Designing an antibody Fv against a RelE/StbE family toxin

The target is a bacterial type II toxin-antitoxin mRNA interferase of the RelE/StbE family, possibly a single domain of it: MEMLQLIDRKAQDILADPYRFKPLRKPLQNKRRVHVGGSFVLIYEINEKEKIVTLVDFDHHDNIYQI

The starting antibody Fv is: VH: QVQLQESGPGLVKPSETLSLTCTVSGGSIRGGFNSRGWIRQPPGKGLEWIGSIYNSVSTHYNPSLKSRVTISVDTSKNQFSLKMNSMTAADTAVYYCARETFLMSLGGLGGYSSYFDYWGQGTLVTVSS VL: QSALTQPPSVSGAPGQRVAISCTGSSAKLKPGTVVHWYQQLPRTAPKLLIYGNSTRASGVPDRFSGSQSGTSASLVITGLQPEDEADYFCQSYSRSTYLSVFGTGTKVTVL

Folding the sequences together gives this model.
Amino acid sequence: MEMLQLIDRKAQDILADPYRFKPLRKPLQNKRRVHVGGSFVLIYEINEKEKIVTLVDFDHHDNIYQI
Amino acid sequence: QVQLQESGPGLVKPSETLSLTCTVSGGSIRGGFNSRGWIRQPPGKGLEWIGSIYNSVSTHYNPSLKSRVTISVDTSKNQFSLKMNSMTAADTAVYYCARETFLMSLGGLGGYSSYFDYWGQGTLVTVSS
Amino acid sequence: QSALTQPPSVSGAPGQRVAISCTGSSAKLKPGTVVHWYQQLPRTAPKLLIYGNSTRASGVPDRFSGSQSGTSASLVITGLQPEDEADYFCQSYSRSTYLSVFGTGTKVTVL
Repeated sequence: MEMLQLIDRKAQDILADPYRFKPLRKPLQNKRRVHVGGSFVLIYEINEKEKIVTLVDFDHHDNIYQI
Repeated sequence: QVQLQESGPGLVKPSETLSLTCTVSGGSIRGGFNSRGWIRQPPGKGLEWIGSIYNSVSTHYNPSLKSRVTISVDTSKNQFSLKMNSMTAADTAVYYCARETFLMSLGGLGGYSSYFDYWGQGTLVTVSS
Repeated sequence: QSALTQPPSVSGAPGQRVAISCTGSSAKLKPGTVVHWYQQLPRTAPKLLIYGNSTRASGVPDRFSGSQSGTSASLVITGLQPEDEADYFCQSYSRSTYLSVFGTGTKVTVL
């Protein structure tokens, strides 16, 4: 399955409840993470004032959780 | 700040292949959730999206151009490229590279969309004998 | 949405209000369409102006505003200034086809 198709499916879950998935640790707690396709992670950020979710990062979990 | 700069020939002969490169500075082409796109504008006319590349390998192209367009990324040089085969006079245009960013709107029906938040200055490509 | 239609031109005197519409090929936007706007000053590259229907890009004056009514999108310029003379384009993205499309463009003339 193409990567954008996987992201689109997960994006529908985010739209249904943007607060459903875990926030990142401080000081990044304004961003949230969700697994996509088993080994990838999508990072997103909610702007409540503007009612927008921005897709901030997407990569293999080994690349996102590293120091 | 992120900057993009197109480079390549300003003149291409009919039937030849256009090859353009976009160099990214002030940020990495690697990482983040960004797509890289090419847009063109014939003189005095509107903007036409050519295509975008996501995750360095996934590409989507304007259906009218798909058969002759290739977009690729070279992360080691912080660059992405456009190749367009079989150029004709109708392909004369200013060519822009741009960074594409995705968002979802939560208001009303909610929407998933993308927009181009940083643009290069553009490079004129003239197709002439 | 495979096409976005805008008026070819609008004009206003300094200080006046102008509005630019962005609609689909059948005069209506598909439900849920998110519209973005770009300003292109003469002989320059387009610059992001409004994204997500109504959010101003960094550095954009508050006299520029965007909205979406469900059937059309609108860019409004109040307090029109000579430097606002430019081409304005709307743009959207189709989730089902992964295609981006730009509007036909509107030339704003300041009288």

Binder residues are marked HC (heavy chain) or LC (light chain), and unmarked residues belong to the target. Numbering is sequential along each chain. All structures and binding outcomes here are computer predictions, and none has been measured.

The site combines a helical stretch, Met3 to Leu15, with a strand, Lys51 to Phe58. In the starting design, CDR-H3 runs along that strand: HC Phe102, HC Met104 and HC Leu106 make backbone hydrogen bonds to Leu55, Val53 and Lys51, respectively. HC Phe33 bonds in the same way to Val56, and LC Arg95 forms a salt bridge with Asp8. Each variant is made from, and compared with, the best design so far, called the parent.

1. Does predicted binding get worse or better with LC R95T? Most likely neither. LC Arg95, in CDR-L3, pairs with Asp8 on the helix, whereas the short, neutral threonine hardly reaches it. The hydrogen bond from HC His60 to Glu2 also disappears. These polar contacts seem to add little, perhaps because water competes for them. The parent is kept.

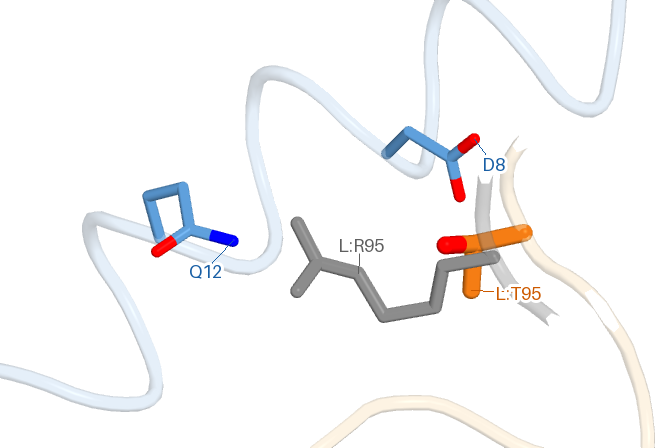
LC R95T is shown with the old side chain in gray, the new one in orange, and target Asp8 and Gln12 in blue. The close-ups each come from a single predicted structure, whose polar contacts are dashed; some don't hold up in repeat predictions, and the text doesn't count them.

2. What does LC Y51E do to the modelled strength of the complex? Nothing notable. The framework residue LC Tyr51 rests against Ile52, and glutamate only grazes it. A carboxylate is a poor partner for a hydrocarbon side chain, so the even result suggests that the ring's contact is dispensable. Tyrosine stays.

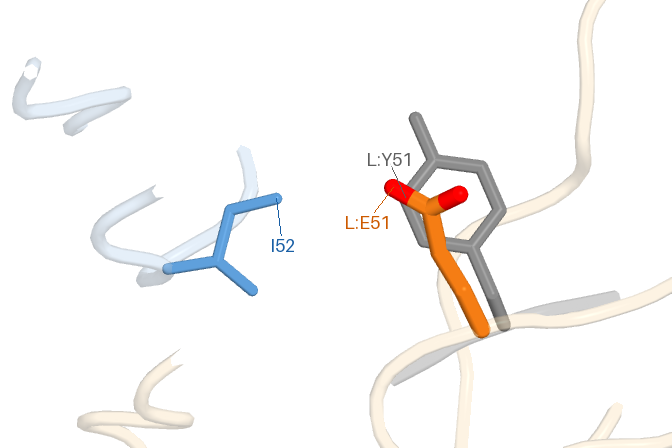
LC Y51E is shown beside target Ile52.

3. Does the HC S105V variant gain or lose affinity for the target? It is predicted to gain a great deal. Serine and valine at this CDR-H3 position both just brush Leu15 and Lys51, and the only new contact is elsewhere, between HC Tyr112 and Asp8. The contacts do not explain so large a gain. One possibility is that valine, which branches at its beta carbon and favors an extended backbone, steadies the loop in the shape that pairs with the target strand. This variant becomes the parent.

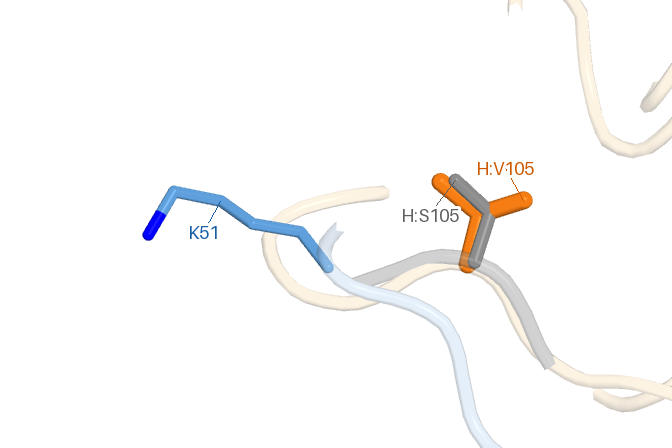
HC S105V is shown near target Lys51.

4. Rank HC L106M against the parent: which is expected to bind more strongly? Neither; they look equivalent. HC Leu106 lies against Pro18, Lys51, Ile52 and Val53. Methionine exchanges the Ile52 contact for Ile46 and retains the rest, including the backbone bond to Lys51. A flexible nonpolar side chain of similar size apparently serves equally well. Leucine is retained.

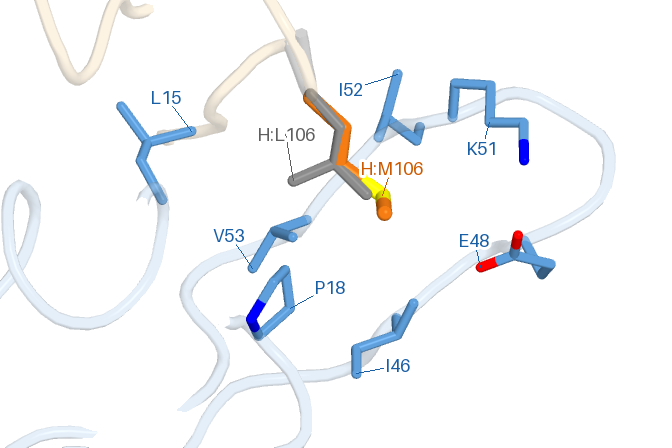
HC L106M is shown among target residues including Pro18, Ile46, Lys51, Ile52 and Val53.

5. Is predicted binding worse or better with HC G31R/L103I? Better, most likely. In CDR-H1, HC Gly31 has no lasting contact, while arginine reaches Asp57 to form a salt bridge. In CDR-H3, HC Leu103 touches Ile52, and isoleucine covers Thr54 as well. Nearby, HC Met104 picks up Leu55, HC Tyr112 picks up Ala11, and HC Leu106 trades Ile52 for Leu15, while LC Tyr98 loses Glu2. The gain could come from the charge pair, from a beta-branched residue suiting the strand, or from both, since neither mutation is tested alone. Both are carried forward.

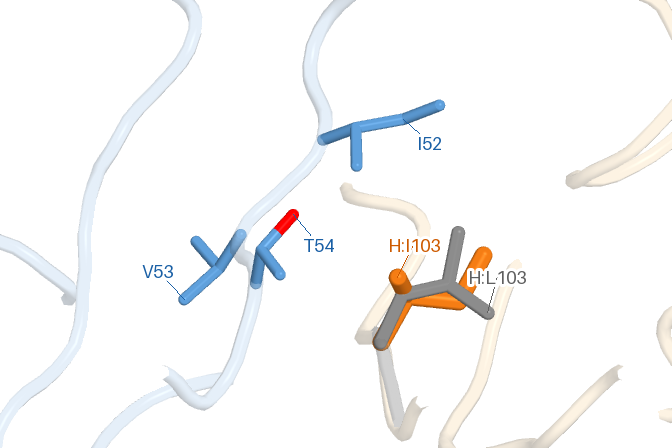
HC L103I is shown with target Ile52, Val53 and Thr54.

6. What does HC M104L do to the computed strength of the complex? It leaves it about the same. HC Met104 sits between helix and strand, among Ala11, Ile14, Leu15, Val53 and Leu55. The shorter leucine gives up Leu55 but holds the others and the backbone bond to Val53, which seems enough for this nonpolar patch. The parent is unchanged.

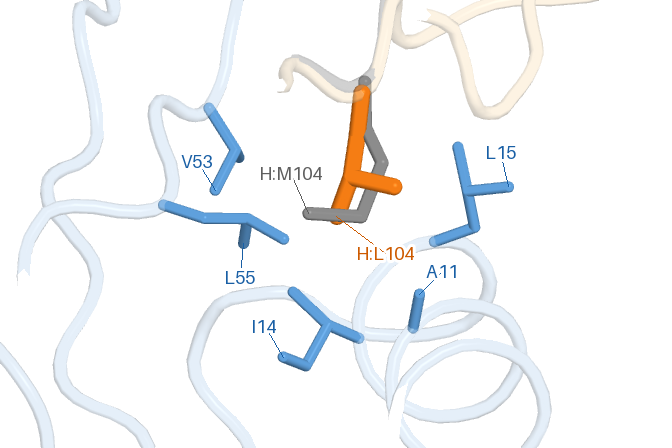
HC M104L is shown with target Ala11, Ile14, Leu15, Val53 and Leu55.

7. Does HC L106A gain or lose affinity? It loses affinity in the prediction. Alanine still touches Lys51 and bonds to its backbone, but cannot reach Leu15, Pro18 or Val53 as leucine does. Elsewhere, HC Tyr112 exchanges Ala11 for Leu4, LC Tyr98 gains a hydrogen bond to Gln5, and HC Ser58 loses one to Glu2. Since methionine is tolerated here, the likely cause is the missing nonpolar bulk. The mutation is dropped.

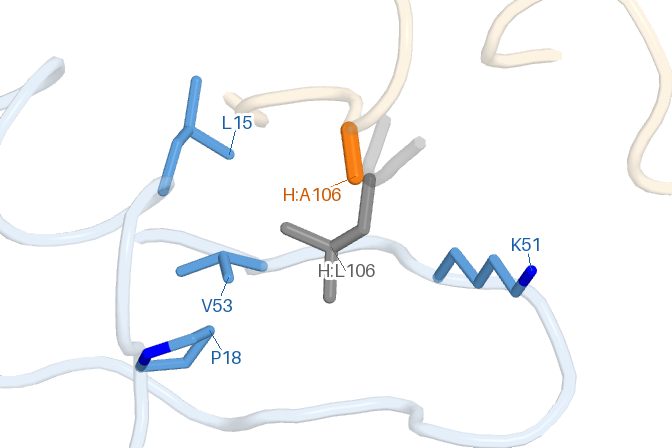
HC L106A is shown with target Leu15, Pro18, Lys51 and Val53.

8. Which is predicted to bind more strongly, HC M104I or the parent? The variant appears stronger. Isoleucine keeps methionine's contacts with Ala11, Ile14, Leu15 and Val53, along with the backbone bond, and lets go of Leu55. Leucine touches the same residues with no gain, so the contacts alone cannot account for the difference. Beta branching may favor the extended backbone or fit the patch more closely. This variant is the new parent.

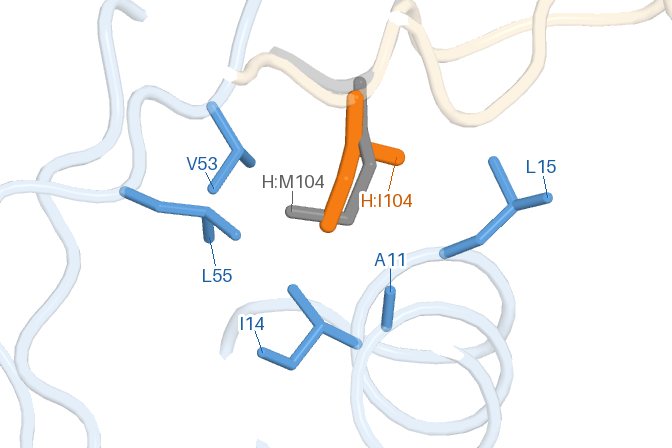
HC M104I is shown with target Ala11, Ile14, Leu15, Val53 and Leu55.

9. How does HC R36W affect the predicted strength of the complex? Not notably. Neither arginine nor tryptophan makes a persistent target contact from this CDR-H1 position, which probably explains why so marked a change in charge and shape has little effect. Arginine stays.

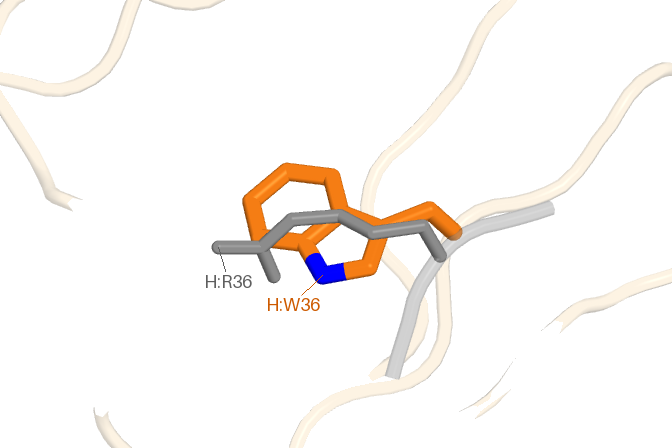
HC R36W is shown with no target residue close enough to be drawn.

10. Does HC Y112L gain or lose affinity? Neither; computed affinity is essentially unchanged. HC Tyr112, in CDR-H3, lies across Asp8, Ala11 and Leu55, and leucine keeps Asp8 and Ala11. Meanwhile HC Ile104 reaches Leu55, HC Phe102 meets Leu4, and LC Arg95 settles against Asp8. These adjustments may make up for the missing ring. The parent is kept.

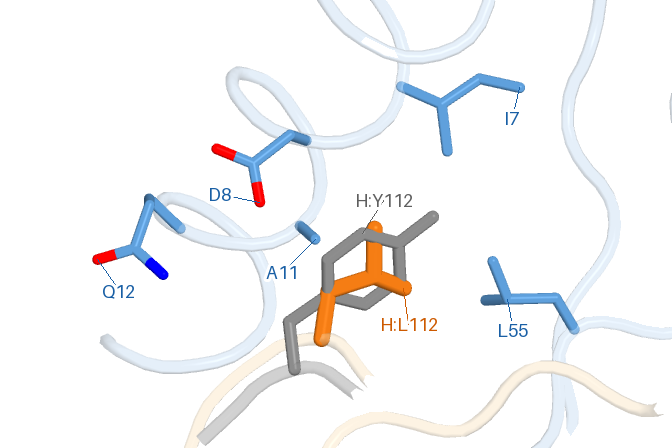
HC Y112L is shown with target Ile7, Asp8, Ala11, Gln12 and Leu55.

11. Set HC V57R/S58D against the parent: which should bind more strongly? The prediction puts them about level. In CDR-H2, HC Val57 only skims Met3, and arginine finds no stable partner. HC Ser58 grazes Leu4, while aspartate grazes Met3 and Leu4. Elsewhere HC Phe33 adds a contact with Leu42. Neither new charge forms a salt bridge with the target, and both positions seem peripheral. Neither mutation is kept.

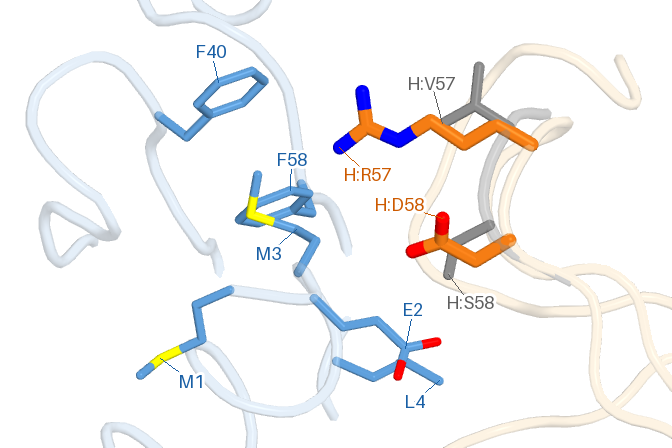
HC V57R/S58D is shown with target Met1, Glu2, Met3, Leu4, Phe40 and Phe58.

12. Does modelled binding get worse or better with HC G111R? Worse, most likely. HC Gly111, in CDR-H3, sits just within reach of Leu15, and arginine makes no lasting contact. LC Tyr51 loses Ile52 and LC Arg95 loses Gln12, although HC Val105 gains Ile52 and HC Arg31 gains salt bridges to Asp57 and Asp59. These mixed changes give no clear cause; the loop may need glycine's small size or backbone freedom. Glycine stays.

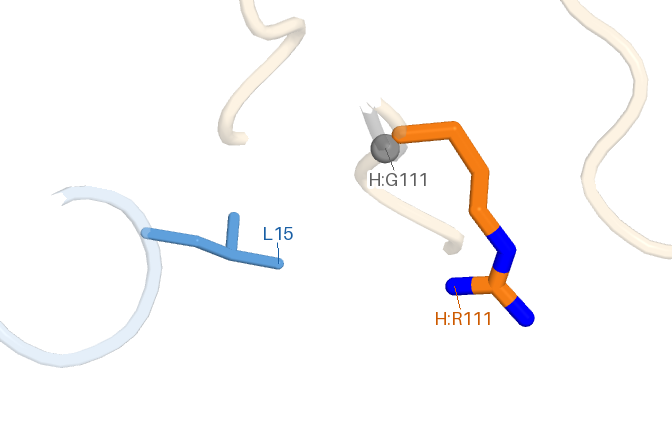
HC G111R is shown near target Leu15.

13. What does HC I104E do to the strength of the complex? It is predicted to weaken it. Glutamate keeps the backbone bond to Val53 and touches Ala11 and Leu15, but no longer nestles against Ile14 or Val53. HC Tyr112 also loses Asp8. Placing a charge in this nonpolar patch probably costs favorable interactions with water, and the salt bridges that HC Arg31 gains to Asp57 and Asp59 do not rescue the variant. Isoleucine is retained.

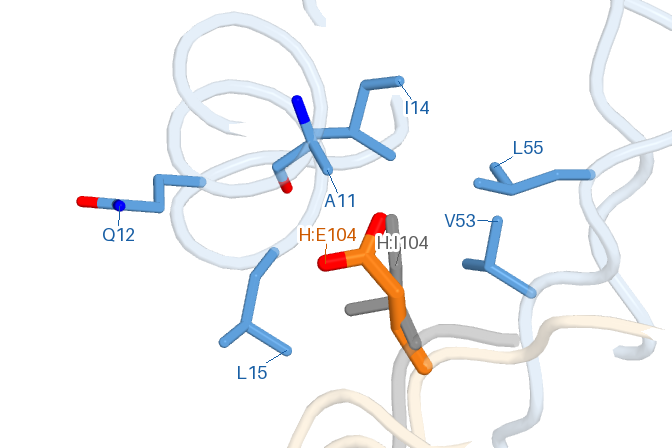
HC I104E is shown with target Ala11, Gln12, Ile14, Leu15, Val53 and Leu55.

14. Does the HC T101Q variant gain or lose affinity? Neither, by the prediction. HC Thr101, in CDR-H3, scarcely meets Thr54, whereas the longer glutamine lies against it and hydrogen-bonds to the backbone of Leu55. The added contacts may only repay the cost of fixing a flexible polar side chain in place. The parent stands.

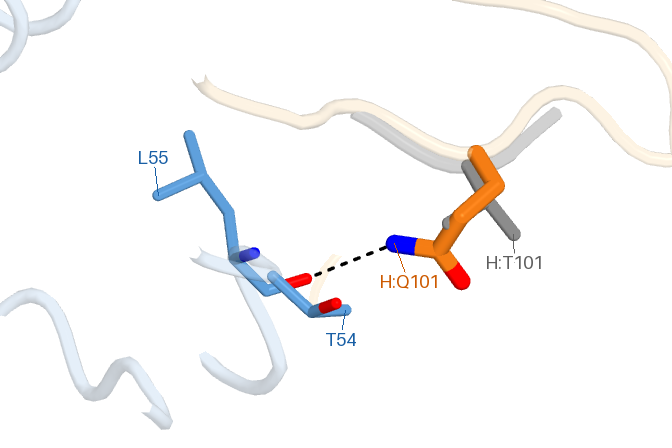
HC T101Q is shown with target Thr54 and Leu55.

15. Rank HC V57R/LC T55V against the parent: which is expected to bind more strongly? Neither; they look alike. HC Arg57 brushes Met3, as valine does, and also Phe40. In CDR-L2, LC Thr55 touches and hydrogen-bonds to Glu50; valine lacks the hydroxyl for that bond but rests against Glu50 and Ile52. Ile52 also gains HC Val105 and loses LC Tyr51. Nonpolar contact may offset the lost bond, though the mutations' separate effects are unknown. Neither is carried forward.

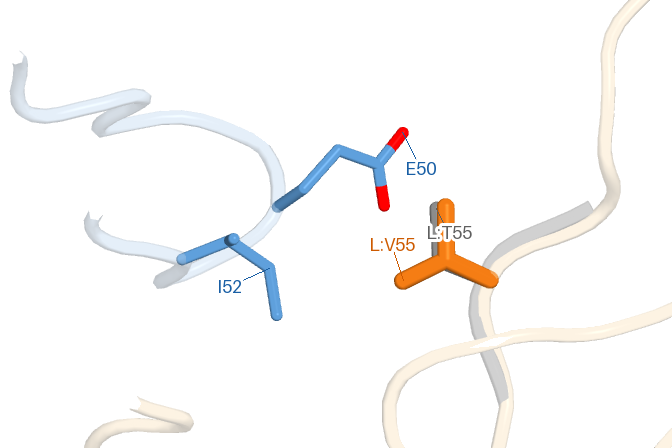
LC T55V is shown with target Glu50 and Ile52.

The best design overall carries HC G31R/L103I/M104I/S105V and is predicted, with a confidently modelled interface, to bind far better than the start: VH: QVQLQESGPGLVKPSETLSLTCTVSGGSIRRGFNSRGWIRQPPGKGLEWIGSIYNSVSTHYNPSLKSRVTISVDTSKNQFSLKMNSMTAADTAVYYCARETFIIVLGGLGGYSSYFDYWGQGTLVTVSS VL: QSALTQPPSVSGAPGQRVAISCTGSSAKLKPGTVVHWYQQLPRTAPKLLIYGNSTRASGVPDRFSGSQSGTSASLVITGLQPEDEADYFCQSYSRSTYLSVFGTGTKVTVL

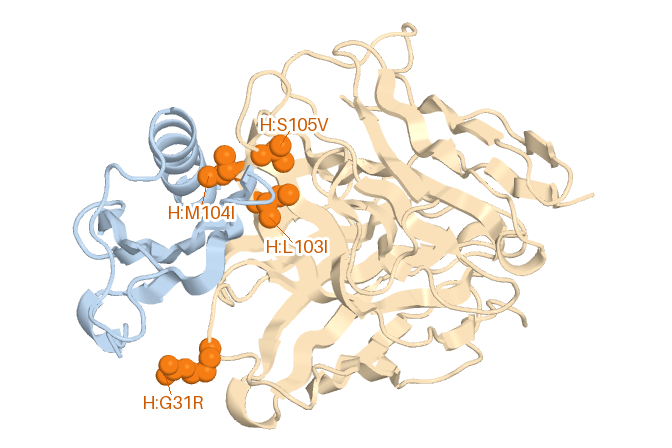
The final complex is shown with the target in pale blue, the binder in pale orange, and the side chains of HC G31R/L103I/M104I/S105V as orange spheres.

For this target, the predictions favor a binder that pairs backbone to backbone with the strand, through HC Phe33, Phe102, Ile104 and Leu106, and covers the adjoining nonpolar surface. HC position 104 calls for a hydrophobic side chain facing Ala11, Ile14, Leu15 and Val53, with isoleucine ahead of methionine and leucine. HC position 106 needs the bulk of leucine or methionine. Valine at HC position 105 gives the largest predicted gain despite little contact, which hints that beta branching suits this stretch. HC Ile103 and HC Arg31 are supported only as a pair, and the arginine's salt bridge is absent from the final model.

The mutations tried in the light chain and CDR-H2 leave predicted binding about where it is. What the predictions advise against is a negative charge at HC position 104, a side chain as small as alanine at HC position 106, and a bulky arginine in place of HC Gly111.